Designing a nanobody against a 2Fe-2S ferredoxin-type protein

The surface this nanobody covers is mostly loop, with a patch of leucine and cysteine side chains, two lysines, an acidic helix and a C-terminal tyrosine. It belongs to a 2Fe-2S ferredoxin-type domain-containing protein from Gammaproteobacteria.

Target sequence: MSFKAKSDGHRVIFNGADVGMFCPKTSLLENFDKYNIDIPSLCRAGKCGCCKMVLIKGQVRHGKQSALSEDELEENIVLACCAYSESDIEIELY

Starting nanobody: EVQLVESGGGLVKPGGSLRLSCAASGFTFSIYEMFWFRQAPGKEREFVSAIDRRGRTNYADSVKGRFTISRDNAKNSLYLQMNSLRAEDTAVYYCVTTVELGSRWEDYWGQGTLVTVSS

Folding the sequences together gives this model.
Amino acid sequence: MSFKAKSDGHRVIFNGADVGMFCPKTSLLENFDKYNIDIPSLCRAGKCGCCKMVLIKGQVRHGKQSALSEDELEENIVLACCAYSESDIEIELY
Amino acid sequence: EVQLVESGGGLVKPGGSLRLSCAASGFTFSIYEMFWFRQAPGKEREFVSAIDRRGRTNYADSVKGRFTISRDNAKNSLYLQMNSLRAEDTAVYYCVTTVELGSRWEDYWGQGTLVTVSS
């Protein structure tokens, strides 16, 4: 039996449907693109806020961004273009 | 068909003000986030401001405190009040949105309105 390395992927449920495994080294948006799931985006750099999603379960690492208010952060709103999965997650469009 | 038509651009002195308008049609304006982007000569398009369906706003650092985005859902109109204008604000300003059509999001850009800030 080979010794398993640390997992490189996380299971993602999007709008209630199992999408598959996301690579934690690329953004949620890049992962959605690989699965041909269209998420609204314009700047793709965390500035405009077009790619807002609601994190229902699990954890993400959020990179540098300027588009979310403190209230939006408290509502578990994340920017797909600069967020990275850190666990299995359930996420929905905002 | 989705249409976005900007107006209100023009020539203005540094320190002056302009108010841009965007007339929207062909989609349910009140439920979509609206954006202003701009493009200066020889530069890439850059984000200016956004307002979501709940009225929450976001601004690029370069315009915070000087520009104010607003929307009037009854008139299907988006606005940008630009105060304390500087030469670096010279650009074509675009009204922008993304609209969900089926399972895809489609980007719509107006034709733009030119703002020139010059002594």

All structures and outcomes here are computed predictions, not measurements. Numbering is sequential along each chain rather than by an antibody scheme.

At the start, binder Phe35, Phe37, Val96 and Thr98 gather around target Leu42. The CDR2 loop forms salt bridges with target Lys52, Glu72 and Glu75, and Trp105 in CDR3 lies against target Asp38, Pro40 and Leu93. Each round mutates the running best, and only improvements are carried forward.

Round 1 tries T98W, which ranks far worse than the start. Thr98 in CDR3 touches target Leu42, and with tryptophan the nanobody has no reliable placement. The indole is probably too large for this space.

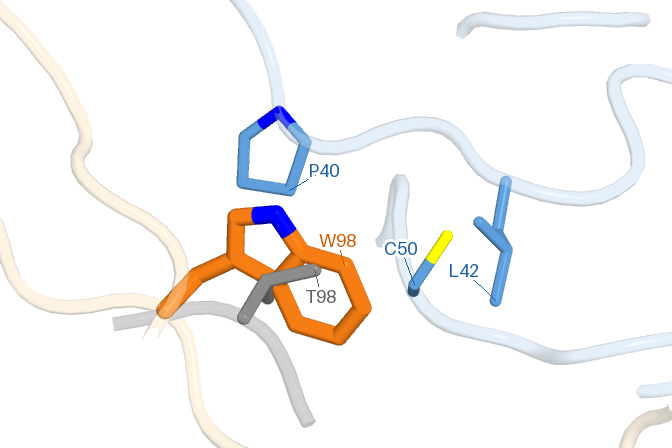
T98W near target Pro40, Leu42 and Cys50, with the old side chain gray, the new one orange and target residues blue. Only one of the repeated predictions is pictured each time, with dashes for its possible hydrogen bonds; the discussion ignores those that don't recur across predictions.

Round 2 tries D107E, which ranks better and becomes the running best. Asp107 in CDR3 only grazes target Ser41 and Leu42, whereas glutamate rests against Leu42, plausibly through the reach of its extra methylene. Binder Arg53 also gains contact with target Tyr94, and binder Asn58 a hydrogen bond to the target Cys48 backbone.

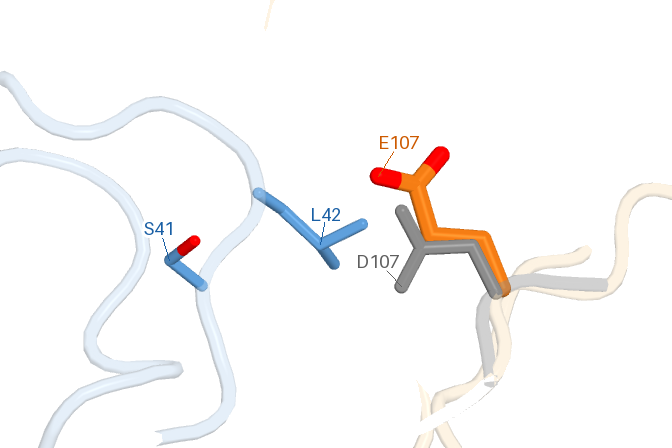
D107E beside target Ser41 and Leu42.

In round 3, R53P is computed to be unfavorable. Arg53 in CDR2 leans on target Tyr94. Proline gives up that contact, and the salt bridge from binder Asp52 to target Lys52 disappears too, suggesting that the rigid ring distorts the loop.

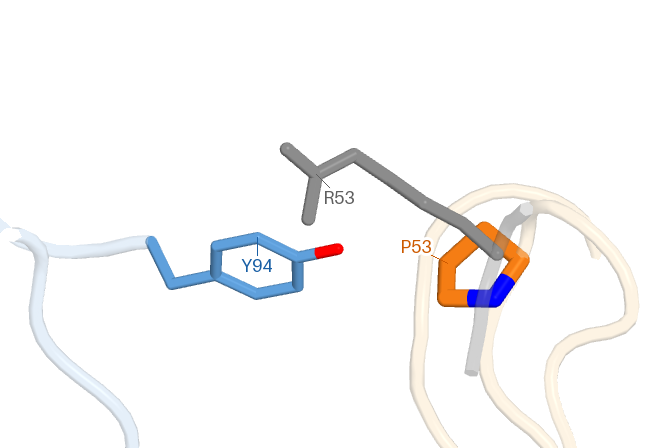
R53P beside target Tyr94.

Round 4, R56V+T98I+W105Q, ranks about level with the running best and is not kept. Valine in CDR2 loses arginine's salt bridge to target Glu75 and hydrogen bond to Tyr94. Isoleucine extends threonine's contact with target Leu42 to Pro40, Ser41 and Cys50, while glutamine trades target Leu93 for Ile39. Gains and losses may cancel.

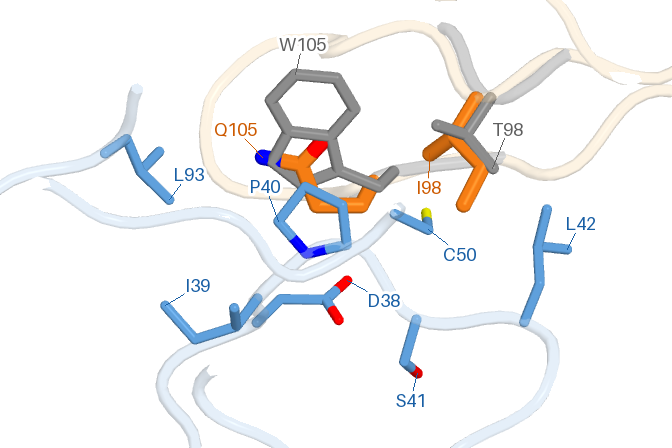
W105Q and T98I with target Asp38, Ile39, Pro40, Leu42, Cys50 and Leu93.

In round 5, D52V scores far below the running best. Asp52 in CDR2 pairs with target Lys52 and hydrogen bonds to Tyr94, despite the like charge of target Glu72 nearby. Valine can do neither, which may be why no dependable complex is predicted.

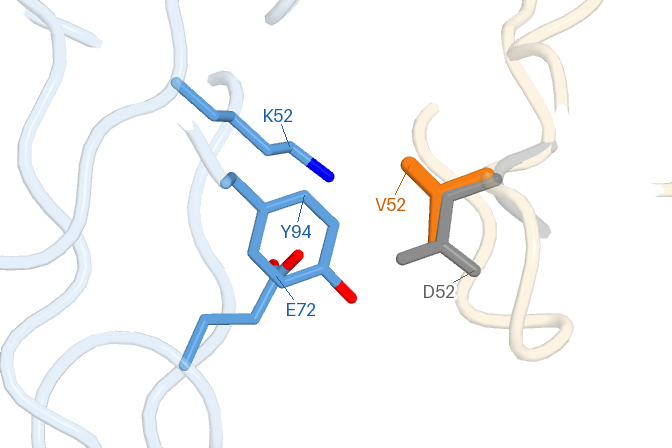
D52V laid onto the earlier design's pose, with target Lys52, Glu72 and Tyr94.

For round 6, R54K+N58D+E107S, the predicted effect is strongly negative. Beforehand, binder Arg54 pairs with target Glu75, Asn58 hydrogen bonds to the target backbone at Lys47 and Cys48, and Glu107 touches target Leu42. The variant's placement is uncertain, and no single mutation can be blamed.

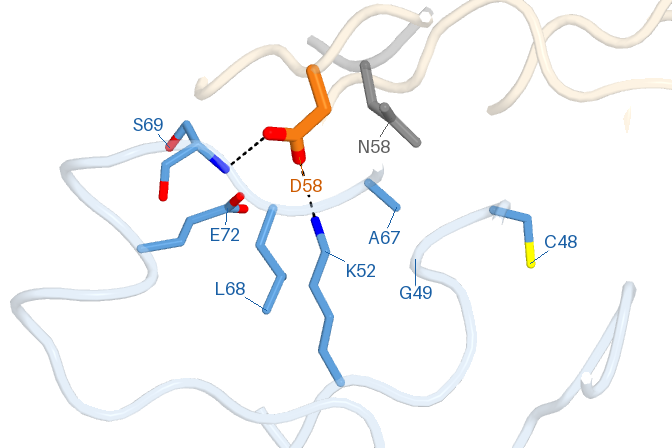
N58D among target Cys48, Gly49, Lys52, Ala67 and Glu72.

Round 7, R53H, leaves the ranking essentially unchanged, so arginine stays. Both side chains lie against target Tyr94, which suggests that this contact does not need a full positive charge.

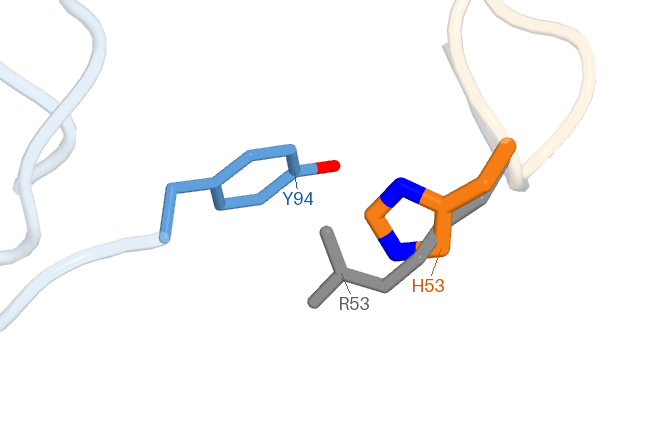
R53H beside target Tyr94.

Round 8, T98N, ranks worse. Asparagine reaches target Pro40 and Cys50 and hydrogen bonds to the Ser41 backbone, but leaves Leu42. A polar amide seems a poor substitute for threonine's methyl group beside that leucine.

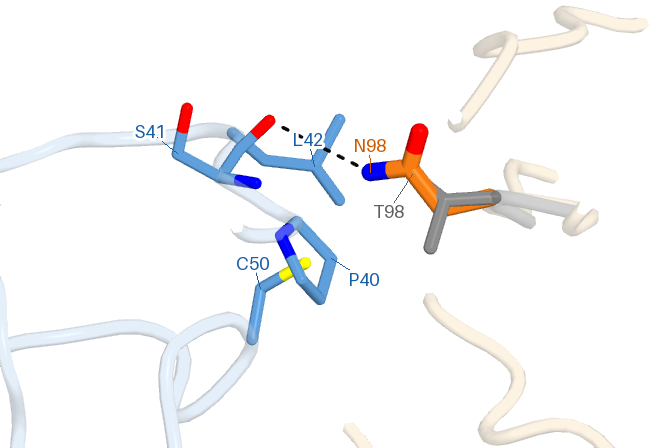
T98N with target Pro40, Ser41, Leu42 and Cys50.

In round 9, R56Y is computed to be favorable and is carried forward. Arginine's links to target Glu75 and Tyr94 give way to a ring lying along Asp71 and Glu72 of the target helix. Binder Arg54 gains contact with target Tyr94, and Thr98 with target Cys50. Even on an acidic helix, broad packing can apparently outweigh a salt bridge.

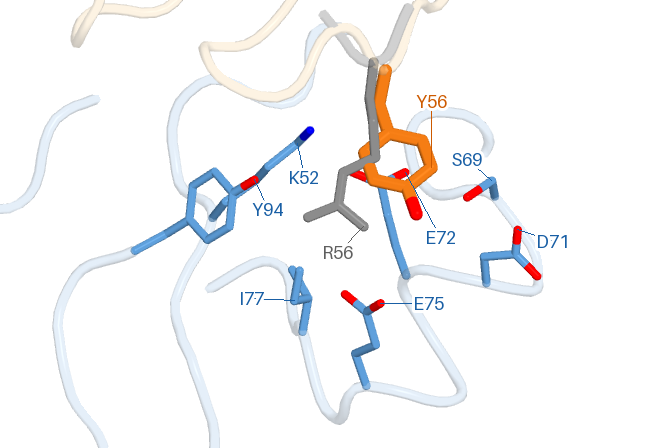
R56Y with target Asp71, Glu72, Glu75 and Tyr94.

Round 10, D52S+Y56R+N58H, ranks far worse. It removes the charge facing target Lys52, the ring on the helix and the amide bonded to the target backbone, and no credible pose remains. The result fits rounds 5 and 9, though the effects cannot be separated.

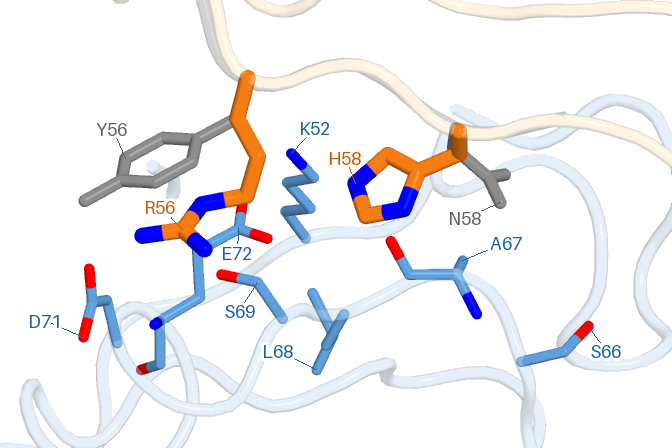
N58H and Y56R laid onto the earlier design's pose, with target Lys52, Ala67, Asp71 and Glu72.

In round 11, R104K is computed to be neutral and is set aside. Arg104 in CDR3 rests on target Asp38, which lysine hardly reaches, so that contact appears to contribute little.

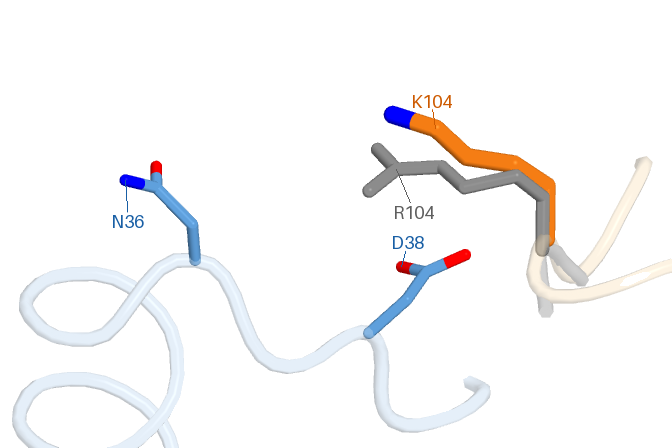
R104K near target Asn36 and Asp38.

Round 12, R53P+Y56R+E107D, scores far below the running best. Arg56 forms salt bridges with target Glu72 and Glu75, and Asp107 still touches target Leu42. However, Pro53 leaves target Tyr94, and binder Asp52 loses both target Lys52 and Tyr94. Proline probably disturbs CDR2 again, while two earlier gains are reversed.

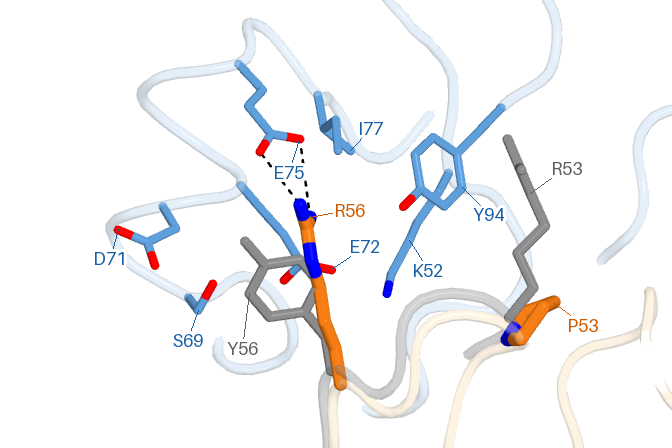
Y56R and R53P with target Lys52, Glu72, Glu75 and Tyr94.

For round 13, N58I+S103R+W105V, the predicted effect is negative. Isoleucine keeps contact with target Ala67 but lacks asparagine's hydrogen bonds to the target backbone. Valine retains target Asp38 and Pro40 but loses Leu93, and binder position 103 only skims Asp38 either way. Either loss could explain the drop.

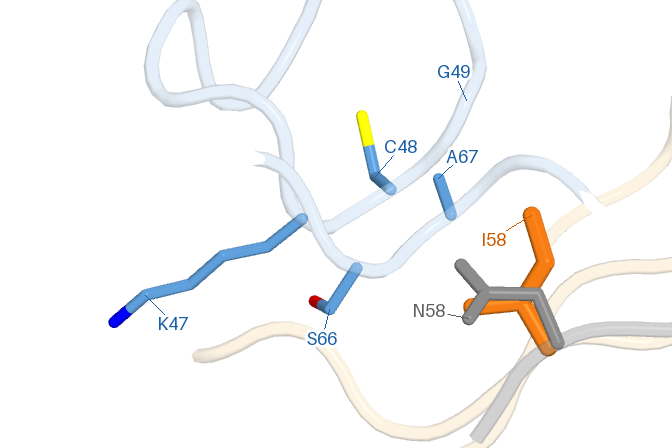
N58I with target Lys47, Cys48 and Ala67.

Round 14, E33M+T57I+R104K, scores above the running best and replaces it. Glu33 in CDR1 only brushes target Cys48, Gly49, Cys50 and Lys52, whereas methionine settles on Gly49, where a flexible nonpolar chain may fit better. Binder position 57 has no stable target contact before or after, and Lys104 loosens from target Asp38. Since R104K alone is neutral, the gain likely involves Met33 or Ile57, but neither is tested alone.

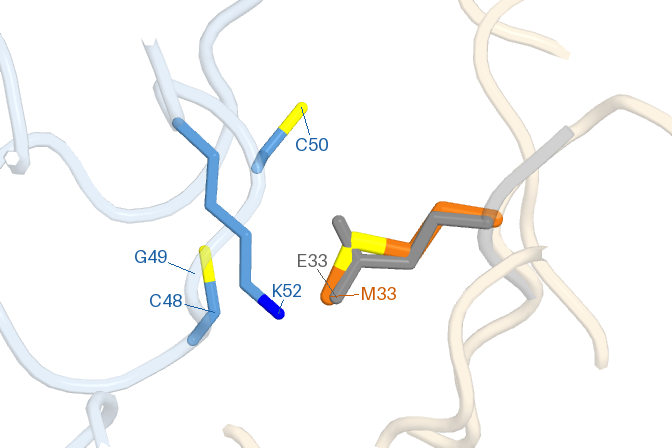
E33M with target Cys48, Gly49, Cys50 and Lys52.

Round 15, R54M+S103K+W105D, is computed to be unfavorable. Methionine loses arginine's salt bridge to target Glu75 and most contact with Tyr94, and Lys103 finds no lasting partner. Asp105 keeps the backbone hydrogen bond to target Asp38 but puts a like charge beside it. Both changes in charge pairing plausibly hurt.

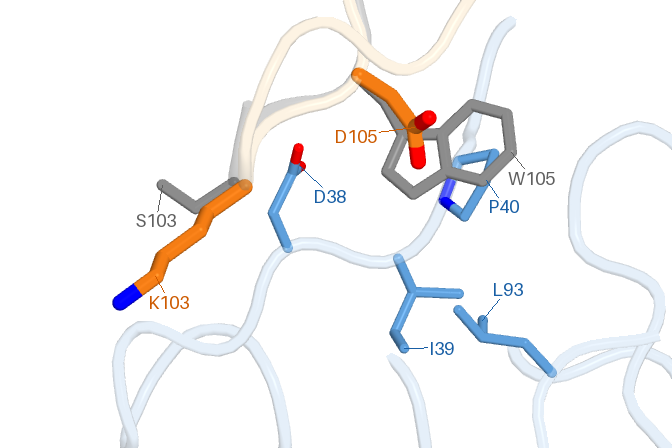
W105D and S103K with target Asp38, Ile39, Pro40 and Leu93.

Round 16, R54H+Y56F+V96Y, ranks far worse. Binder Arg54 and Tyr56 both engage target Glu75 in the running best, and Val96 touches target Leu42. The variant cannot be placed with confidence. Crowding at Leu42 and weaker polar contact with Glu75 are both possible causes.

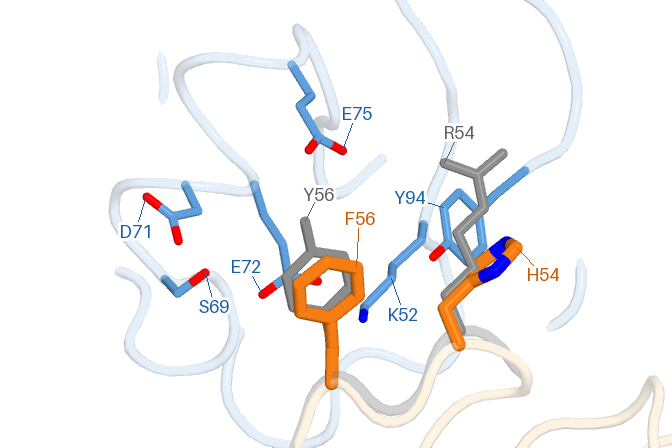
Y56F and R54H laid onto the earlier design's pose, with target Glu72, Glu75 and Tyr94.

In round 17, F35Y+R54G+E107D has a strongly negative predicted effect. Tyrosine in CDR1 keeps phenylalanine's contacts with target Leu42, Cys48 and Cys50, and Asp107 still meets Leu42. Glycine abandons target Glu75 and Tyr94. That is the visible loss, although the added hydroxyl and the shorter acid may also cost something.

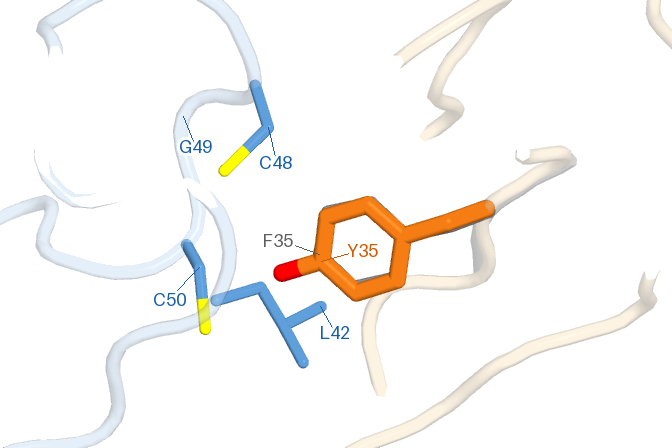
F35Y with target Leu42, Cys48, Gly49 and Cys50.

The best design overall comes from round 14 and carries E33M+R56Y+T57I+R104K+D107E. It ranks far better than the start, and its interface is predicted with confidence.

Final nanobody: EVQLVESGGGLVKPGGSLRLSCAASGFTFSIYMMFWFRQAPGKEREFVSAIDRRGYINYADSVKGRFTISRDNAKNSLYLQMNSLRAEDTAVYYCVTTVELGSKWEEYWGQGTLVTVSS

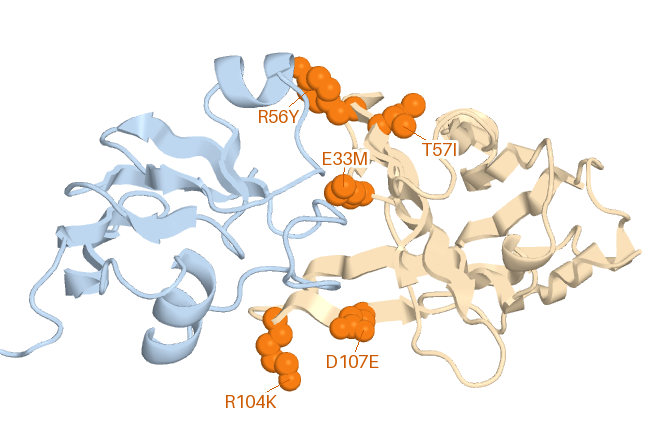
The final complex, with the target pale blue, the binder pale orange and side chains that differ from the start as orange spheres.

The predictions favor a snug, largely nonpolar enclosure for target Leu42, built from binder Phe35, Phe37, Val96 and Thr98, with glutamate rather than aspartate at 107. In CDR2 they favor aspartate at 52 opposite target Lys52, arginine or histidine at 53 against target Tyr94, and tyrosine at 56 on the helix. Support comes only from combined mutations for Arg54 facing target Glu75, Asn58 bonding to the target backbone, Met33 on target Gly49 and Trp105 over target Asp38 and Pro40. The predictions disfavor tryptophan or asparagine at binder position 98, proline at 53, valine at 52 and, less certainly, an acid at 105.